User: A serine at the start of a helix stands out in this site on molybdenum-pterin-binding protein MopA, with an antibody's light-chain loops gathered around it. How does the Fv meet its target?

The target: MTRTRHERPTFQLRLVADRDVVLGPGKIDLLAAIAREGSITAASRALNMSYKKAWQLIETMNRHFPSEVIATSTGGSTRGGAELTSLGEELLARYRAIERRLDPEACDDARALLALMAGEA

The starting Fv: VH: QVQLVQSGAEVKKPGASVKVSCKASGYTFTDYFINWMRQAPGQGLEWMGWIFVLVGLTTYADKFQGRVTFTLDTSISTAYMELSRLRSDDTAVYYCARPLLPYAPSPGFAIWGQGTLVTVSS VL: DVVMTQSPLSLPVTLGQPASISCRSSQSLLGYLGKTYLHWYLQKPGQSPQLLIYEASNRASGVPDRFSGSGSGTDFTLKISRVEAEDVGVYYCMQSYRSPRTFGQGTKLEIK

Folding the sequences together gives this model.
Amino acid sequence: MTRTRHERPTFQLRLVADRDVVLGPGKIDLLAAIAREGSITAASRALNMSYKKAWQLIETMNRHFPSEVIATSTGGSTRGGAELTSLGEELLARYRAIERRLDPEACDDARALLALMAGEA
Amino acid sequence: QVQLVQSGAEVKKPGASVKVSCKASGYTFTDYFINWMRQAPGQGLEWMGWIFVLVGLTTYADKFQGRVTFTLDTSISTAYMELSRLRSDDTAVYYCARPLLPYAPSPGFAIWGQGTLVTVSS
Amino acid sequence: DVVMTQSPLSLPVTLGQPASISCRSSQSLLGYLGKTYLHWYLQKPGQSPQLLIYEASNRASGVPDRFSGSGSGTDFTLKISRVEAEDVGVYYCMQSYRSPRTFGQGTKLEIK
Repeated sequence: MTRTRHERPTFQLRLVADRDVVLGPGKIDLLAAIAREGSITAASRALNMSYKKAWQLIETMNRHFPSEVIATSTGGSTRGGAELTSLGEELLARYRAIERRLDPEACDDARALLALMAGEA
Repeated sequence: QVQLVQSGAEVKKPGASVKVSCKASGYTFTDYFINWMRQAPGQGLEWMGWIFVLVGLTTYADKFQGRVTFTLDTSISTAYMELSRLRSDDTAVYYCARPLLPYAPSPGFAIWGQGTLVTVSS
Repeated sequence: DVVMTQSPLSLPVTLGQPASISCRSSQSLLGYLGKTYLHWYLQKPGQSPQLLIYEASNRASGVPDRFSGSGSGTDFTLKISRVEAEDVGVYYCMQSYRSPRTFGQGTKLEIK
């Protein structure tokens, strides 16, 4: 079993509740991919994750919010795709805004923490 | 003053492309979505899609998917809409608009550009 | 797509009299924080649209208090308590609950 290796020190944002990671980099990347690709199948392929895993991530988010984060269609004028709901759109936008505030380029404390680490590049 | 200023009117032949600019001022450009609409002469408003400026993420209405592209130049606070393979029924006034609140697509569009007439004729 | 249906499509009104415009959506616009994703715009002759009412009932900045919005779910109403000459134009409702965002057909308000 190999550990994931990060090229440089990085911060990851997670919103946790109960025993779930409700929002995190993986879930937000999935929402962004669905918005771009217009389907869960294309989004999961773009992220190199299984369709089943993509649905598991969606269901975790749906359990913790008052409505669904995506809307699906089954043919007709939309050709059987997926899109973010207004809730999904706002979750993505708010999460990215928090990430920006925590970015070392924009956050003095984040930069200072990284500067305290041994073995700087 | 918060405003969106669009590029001038364009006359195009069928099969060509058009690129409309929308320059924002008076607010933090990267904090908001930009929506695009059009209005054919004597007709109602039609939504074309949005771009979330912070990360450049786009959504297009199905009707325009494959023909429309939204892009940004954040160094000059400008959004662009490019529509390709123009046909006569693309003749319309094109609008950009910003939602009332940052980081939310759901509030109404509080700020509108002045509109850009695109005429497609032989 | 969510279909937005306005009535009437043409609304002649005498100055100083009230006016009322109806908008119906093909599905509920009640969203995740109890917000209603229904908005009203006025497009005056030769101008771009301007926001009048957001989230069904909130007046946008600078909008006179003679304008009011009401309704929930699928049925919405814009009221003008006393029509003035500057109120002439086309009124649109719009939903922002689903993609694509969709507008009503417009109601052209004219002074008799």

Model: That serine is target S86, numbering each chain sequentially. The light chain covers it and reaches target E89 and E90, while the heavy chain follows the helix from E89 to R100 and meets another helix around A35. None of these binders has been made or assayed, so all structures and binding effects are predictions.

User: What happens with heavy-chain D31->S + light-chain Y32->G?

Model: Heavy-chain D31 has no stable target contact, while light-chain Y32 rests against target S86 and L87 and hydrogen-bonds to E90. The design comes out behind the start in the prediction, with no reliable bound arrangement. Losing the tyrosine is the likelier cause, although the replacements are not separated.

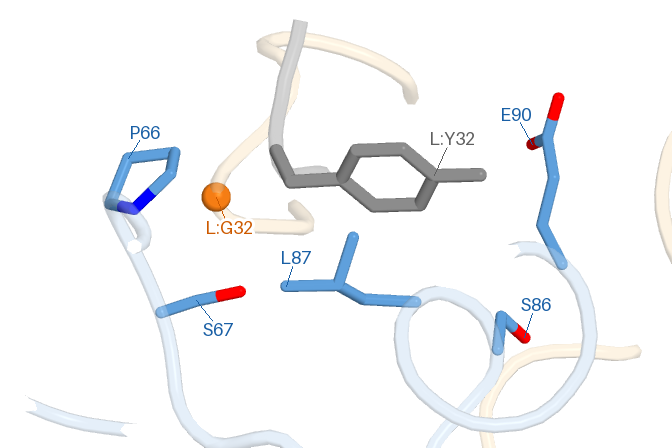
Light-chain Y32->G near target S86, L87 and E90, with the old side chain gray, the new residue orange and the target blue. Only one of the repeated predictions is pictured each time, with dashes for its possible hydrogen bonds; the text counts only contacts that most of the models share.

User: And light-chain Y32->H alone?

Model: This puts a different ring in place of the tyrosine touching target S86, L87 and E90. It is predicted to diminish binding sharply, and the complex cannot be placed with confidence. The shorter histidine probably cannot both cover that patch and reach E90.

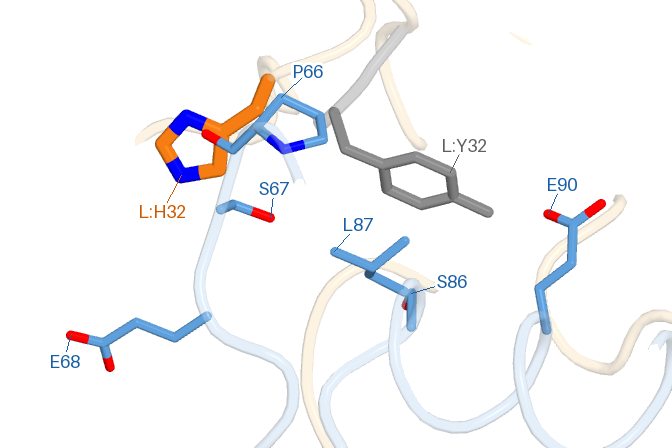
Light-chain Y32->H, overlaid on the earlier pose, near target S86, L87 and E90.

User: What about light-chain S96->K?

Model: This CDR-L3 serine hydrogen-bonds to target S86 through its backbone. The predicted effect is strongly negative, and no dependable complex emerges. A backbone contact does not explain that, though a long, charged side chain might distort the loop.

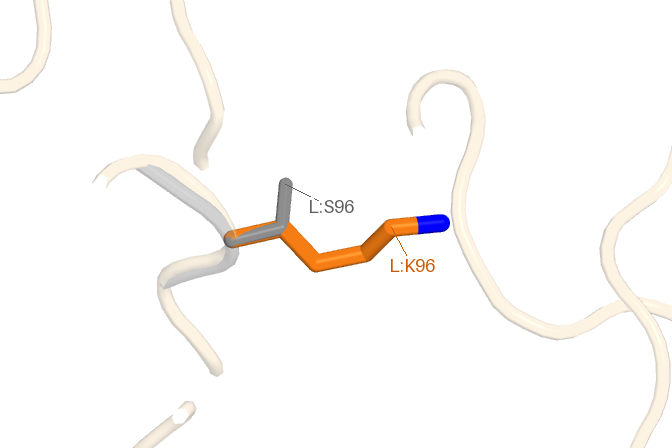
Light-chain S96->K, overlaid on the earlier pose, with no target residue close enough to draw.

User: How does light-chain Y97->E fare?

Model: The tyrosine also uses its backbone to bond with target S86. This design comes out far ahead in the prediction and becomes the best design so far. The glutamate hydrogen-bonds to S86, light-chain Y37 settles against that serine, and heavy-chain L54 gains a backbone hydrogen bond to target R100, while light-chain S96 loses its bond. A polar side chain may suit the helix's start, or the benefit may come from the wider adjustment.

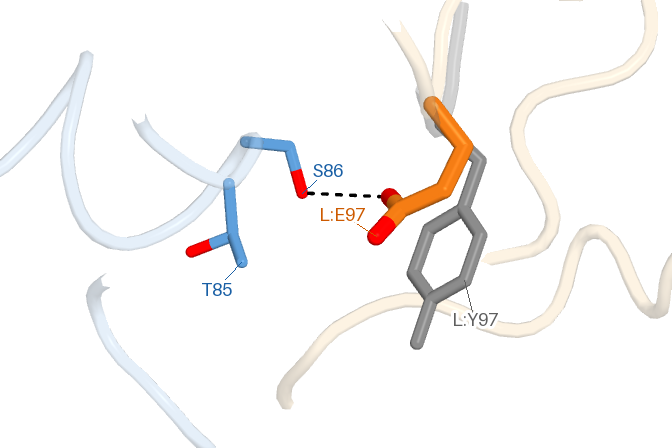
Light-chain Y97->E beside target T85 and S86.

User: With that carried forward, what does heavy-chain L54->W do?

Model: This CDR-H2 leucine lies against target R96, A97 and R100, besides making that backbone bond. Tryptophan is expected to hurt badly, leaving the binding geometry uncertain. Its double ring is probably too bulky for the space between the arginines.

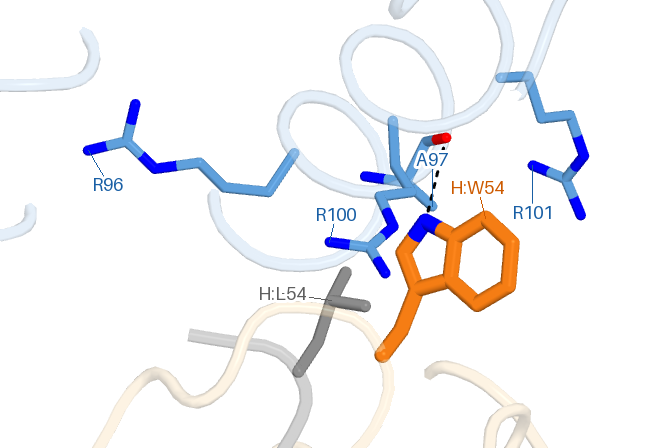
Heavy-chain L54->W among target R96, A97, R100 and R101.

User: What about light-chain R98->F + light-chain R101->L?

Model: In the best design so far, light-chain R98 forms a salt bridge with target E83, and light-chain R101 with target E89. The pair falls far behind in the prediction and yields no trustworthy pose. Hydrophobic replacements presumably leave those glutamates without charge partners, but the damage cannot be divided between them.

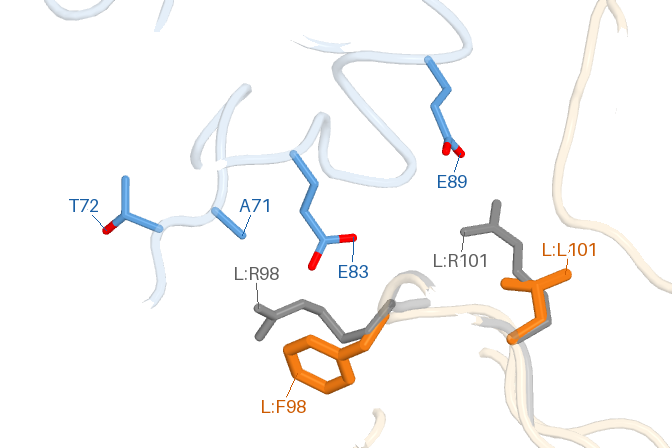
Light-chain R98->F + light-chain R101->L, overlaid on the earlier pose, near target A71, E83 and E89.

User: And light-chain G34->S + light-chain E97->Y?

Model: Light-chain G34 has no lasting target contact, and light-chain E97 hydrogen-bonds to target S86. Predicted binding is essentially unchanged, so neither replacement is kept. The new serine finds no steady partner, the tyrosine resumes its backbone bond, and heavy-chain S106 gains a hydrogen bond to target S86. Given glutamate's earlier advantage, the new serine may compensate indirectly, but the contacts do not settle this.

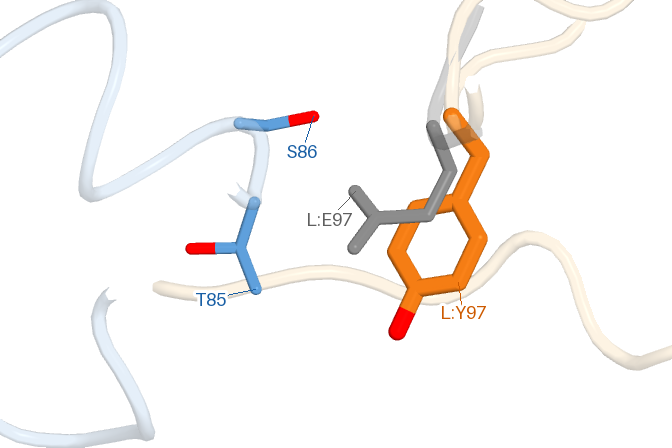
Light-chain E97->Y beside target T85 and S86.

User: What does heavy-chain T58->P do?

Model: The threonine only grazes target A35 and R36. Proline is predicted to diminish binding greatly, with no well-defined complex. It restricts the backbone and removes an amide hydrogen, which could displace neighbouring heavy-chain residues that do engage the target.

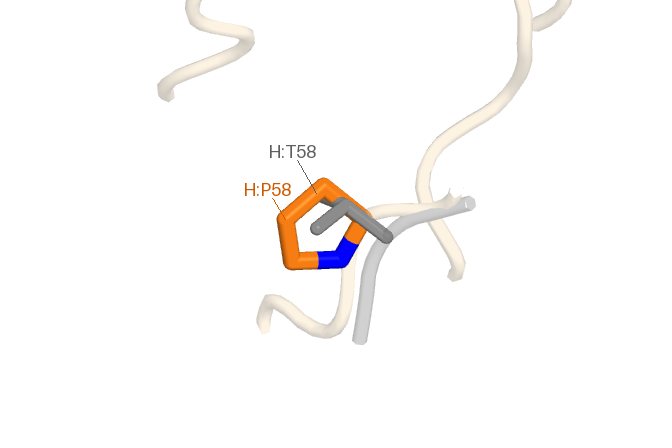
Heavy-chain T58->P, overlaid on the earlier pose, with no target residue near enough to show.

User: How about heavy-chain F52->I?

Model: The phenylalanine presses on target A93. The predicted effect is heavily negative, and the antibody's placement becomes unreliable. Alanine's small side chain may let a flat ring lie close to the helix in a way that branched isoleucine cannot copy.

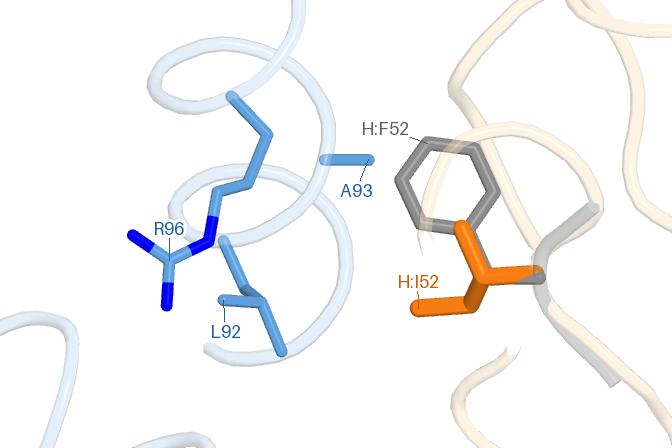
Heavy-chain F52->I near target L92, A93 and R96.

User: What comes of light-chain Y37->R + light-chain R98->A?

Model: The tyrosine leans on target S86, and the existing arginine pairs with target E83. This design comes out behind in the prediction. Light-chain R37 merely brushes S86, the alanine has no steady contact, and light-chain S99 loses a backbone bond to E83, although heavy-chain L57 gains contact with target A35. A looser hold on E83 is a plausible cause, but either replacement could contribute.

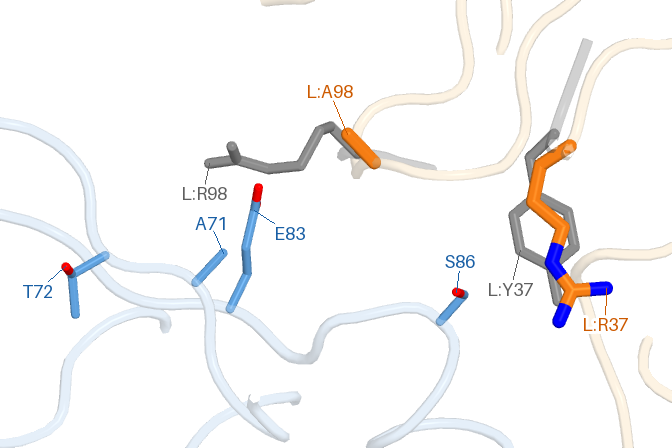
Light-chain Y37->R + light-chain R98->A near target A71, E83 and S86.

User: And heavy-chain L54->D?

Model: The leucine spans target R96, A97 and R100. Aspartate is expected to hurt severely. It keeps its packing and backbone bond with R100 and adds a salt bridge there, but gives up R96 and A97. Heavy-chain T59 also loses its hydrogen bond to the backbone of target A35. Despite the nearby positive charges, a fitted hydrophobic side chain seems to matter more here.

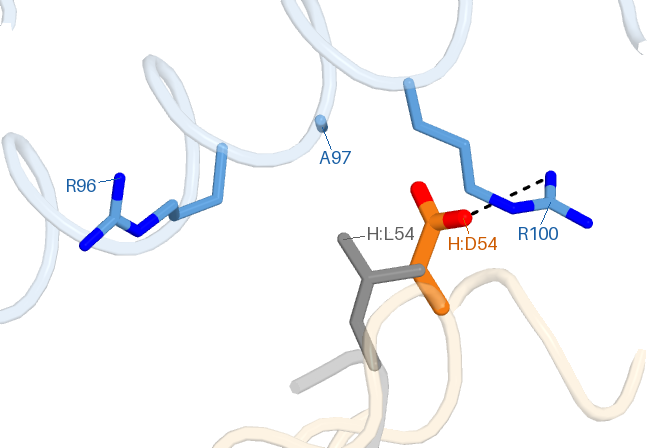
Heavy-chain L54->D beside target R96, A97 and R100.

User: What about heavy-chain F33->W?

Model: This CDR-H1 phenylalanine sits against target A93. The predicted effect is negative. Tryptophan touches the same alanine, so the contacts offer no explanation, though its larger ring might crowd neighbouring residues.

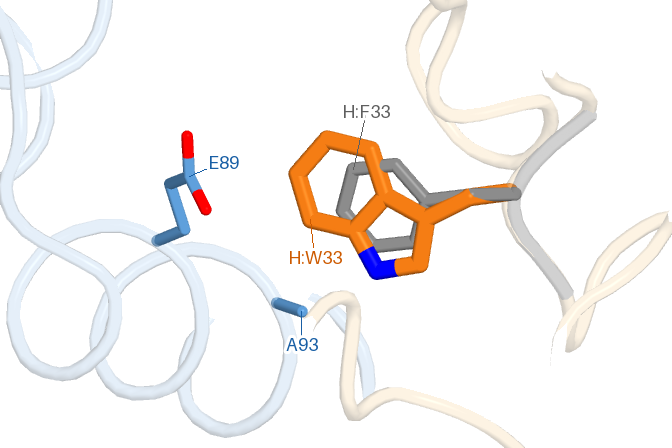
Heavy-chain F33->W near target E89 and A93.

User: How does light-chain Y37->A compare?

Model: The tyrosine rests on target S86. The design comes out about level in the prediction and is not carried forward. Alanine makes no consistent target contact, suggesting that this ring contributes little.

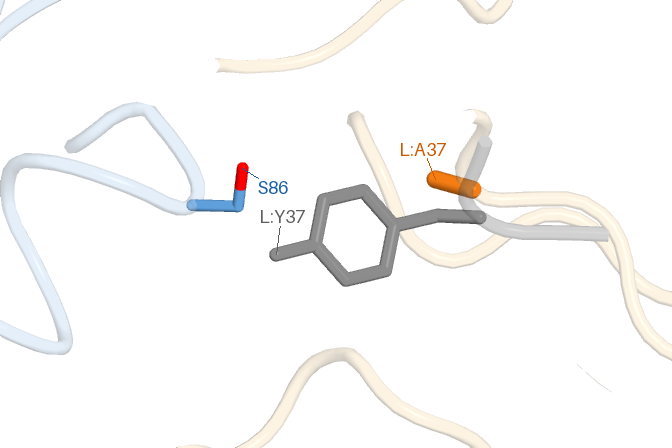
Light-chain Y37->A beside target S86.

User: What happens with heavy-chain V55->D + light-chain Y37->F?

Model: The valine touches target R96, and the tyrosine target S86. Together the replacements are predicted to boost binding, making this the best design so far. Aspartate forms a salt bridge with R96 and phenylalanine stays against S86, while heavy-chain L54 loses its backbone bond to target R100. The charge pair is a plausible source of the gain, but neither replacement is assessed alone.

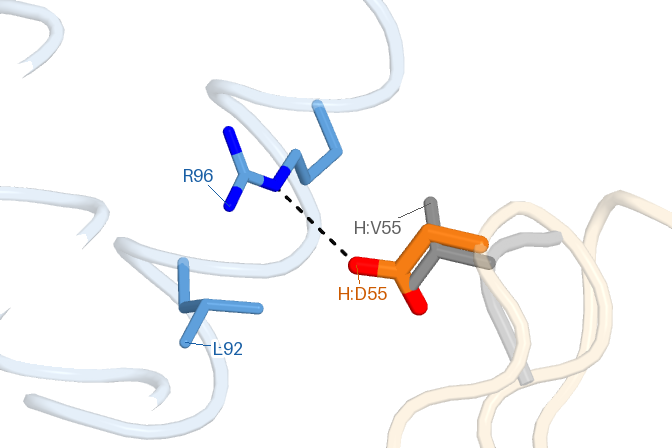
Heavy-chain V55->D near target L92 and R96.

User: Keeping both, what about light-chain G31->N?

Model: This glycine makes only glancing contact with target S86. The replacement is expected to hurt. Asparagine touches S86 just as lightly, leaving the cause unclear. Perhaps glycine permits a loop shape that positions light-chain Y32.

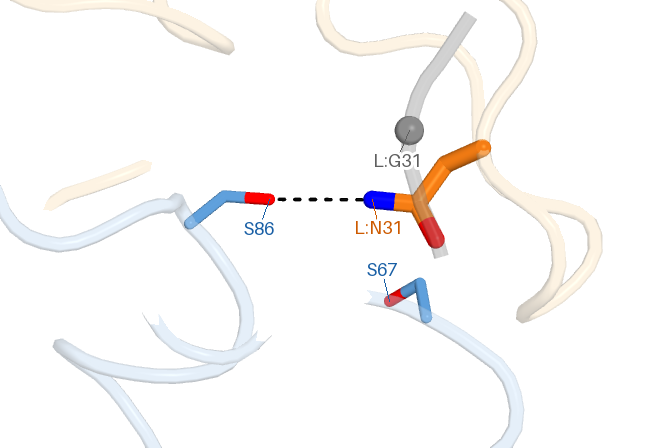
Light-chain G31->N near target S67 and S86.

User: And light-chain P100->R?

Model: The proline has no regular contact with the target. Arginine is expected to help, and this becomes the best design so far. It lies against target E83, forming a salt bridge and a backbone hydrogen bond. Light-chain E97 now bonds backbone to backbone with target S86, as does light-chain S99 with target L84, which it also rests against. Heavy-chain A104 loses contact with target E90. Added charge and a freer backbone probably let CDR-L3 align with the target's strand.

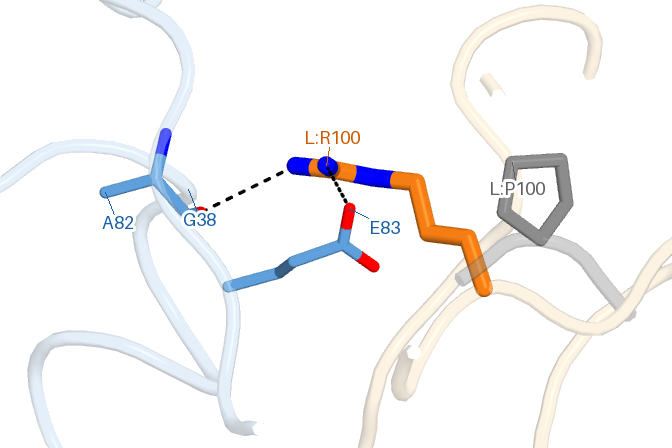
Light-chain P100->R near target G38, A82 and E83.

User: From there, what does heavy-chain Y103->R + light-chain R100->P do?

Model: The CDR-H3 tyrosine covers target A93, R94 and A97, while light-chain R100 engages target E83. The design comes out behind in the prediction. Heavy-chain R103 retains R94 and A97 but loses A93. Proline gives up E83, and the backbone pairing with target L84 and S86 disappears, along with the packing on L84. Restoring proline could account for the decline, so the heavy-chain replacement's own effect is unknown.

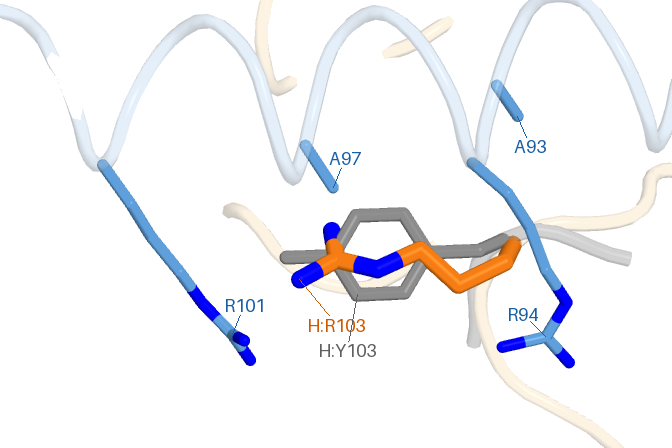
Heavy-chain Y103->R near target A93, R94, A97 and R101.

User: Which design is best overall?

Model: It carries heavy-chain V55->D + light-chain Y37->F + light-chain Y97->E + light-chain P100->R and comes out far ahead of the start in the prediction. Its interface is confidently modelled and again includes the backbone bond from heavy-chain L54 to target R100.

Its sequence: VH: QVQLVQSGAEVKKPGASVKVSCKASGYTFTDYFINWMRQAPGQGLEWMGWIFVLDGLTTYADKFQGRVTFTLDTSISTAYMELSRLRSDDTAVYYCARPLLPYAPSPGFAIWGQGTLVTVSS VL: DVVMTQSPLSLPVTLGQPASISCRSSQSLLGYLGKTFLHWYLQKPGQSPQLLIYEASNRASGVPDRFSGSGSGTDFTLKISRVEAEDVGVYYCMQSERSRRTFGQGTKLEIK

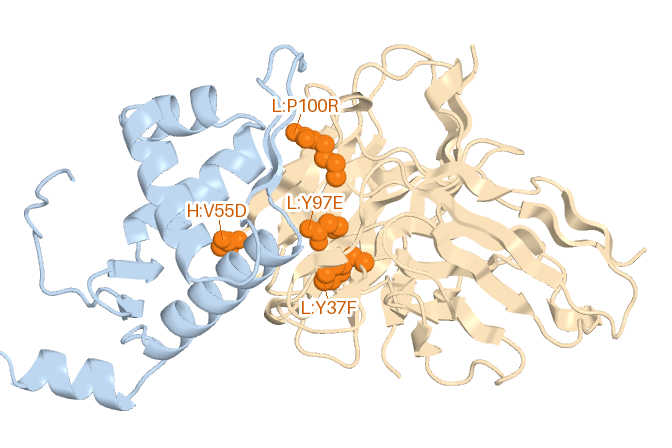
The whole final complex, with the target pale blue, the binder pale orange and side chains that differ from the start as orange spheres.

User: What does this target want from a binder?

Model: Along the target helix, the predictions favor closely fitted hydrophobic side chains: heavy-chain F33 and F52 over target A93, and heavy-chain L54 between target R96 and R100. Heavy-chain Y103 shares that surface, and heavy-chain D55 supplies an acidic partner for R96, though neither one's contribution is isolated.

At the helix's start, they favor light-chain Y32 against target S86, L87 and E90, and glutamate at light-chain 97, although tyrosine there does about as well alongside light-chain S34. The target's acidic residues appear to want arginines, with light-chain R98 and R100 at target E83 and light-chain R101 at target E89, on a loop free to pair with the target backbone. Light-chain 37 is comparatively tolerant.

The predictions argue against tryptophan at heavy-chain 33 or 54, isoleucine at heavy-chain 52, aspartate at heavy-chain 54, and proline at heavy-chain 58 or light-chain 100. They also favor keeping light-chain G31 and S96 small and leaving the tyrosine at light-chain 32 intact.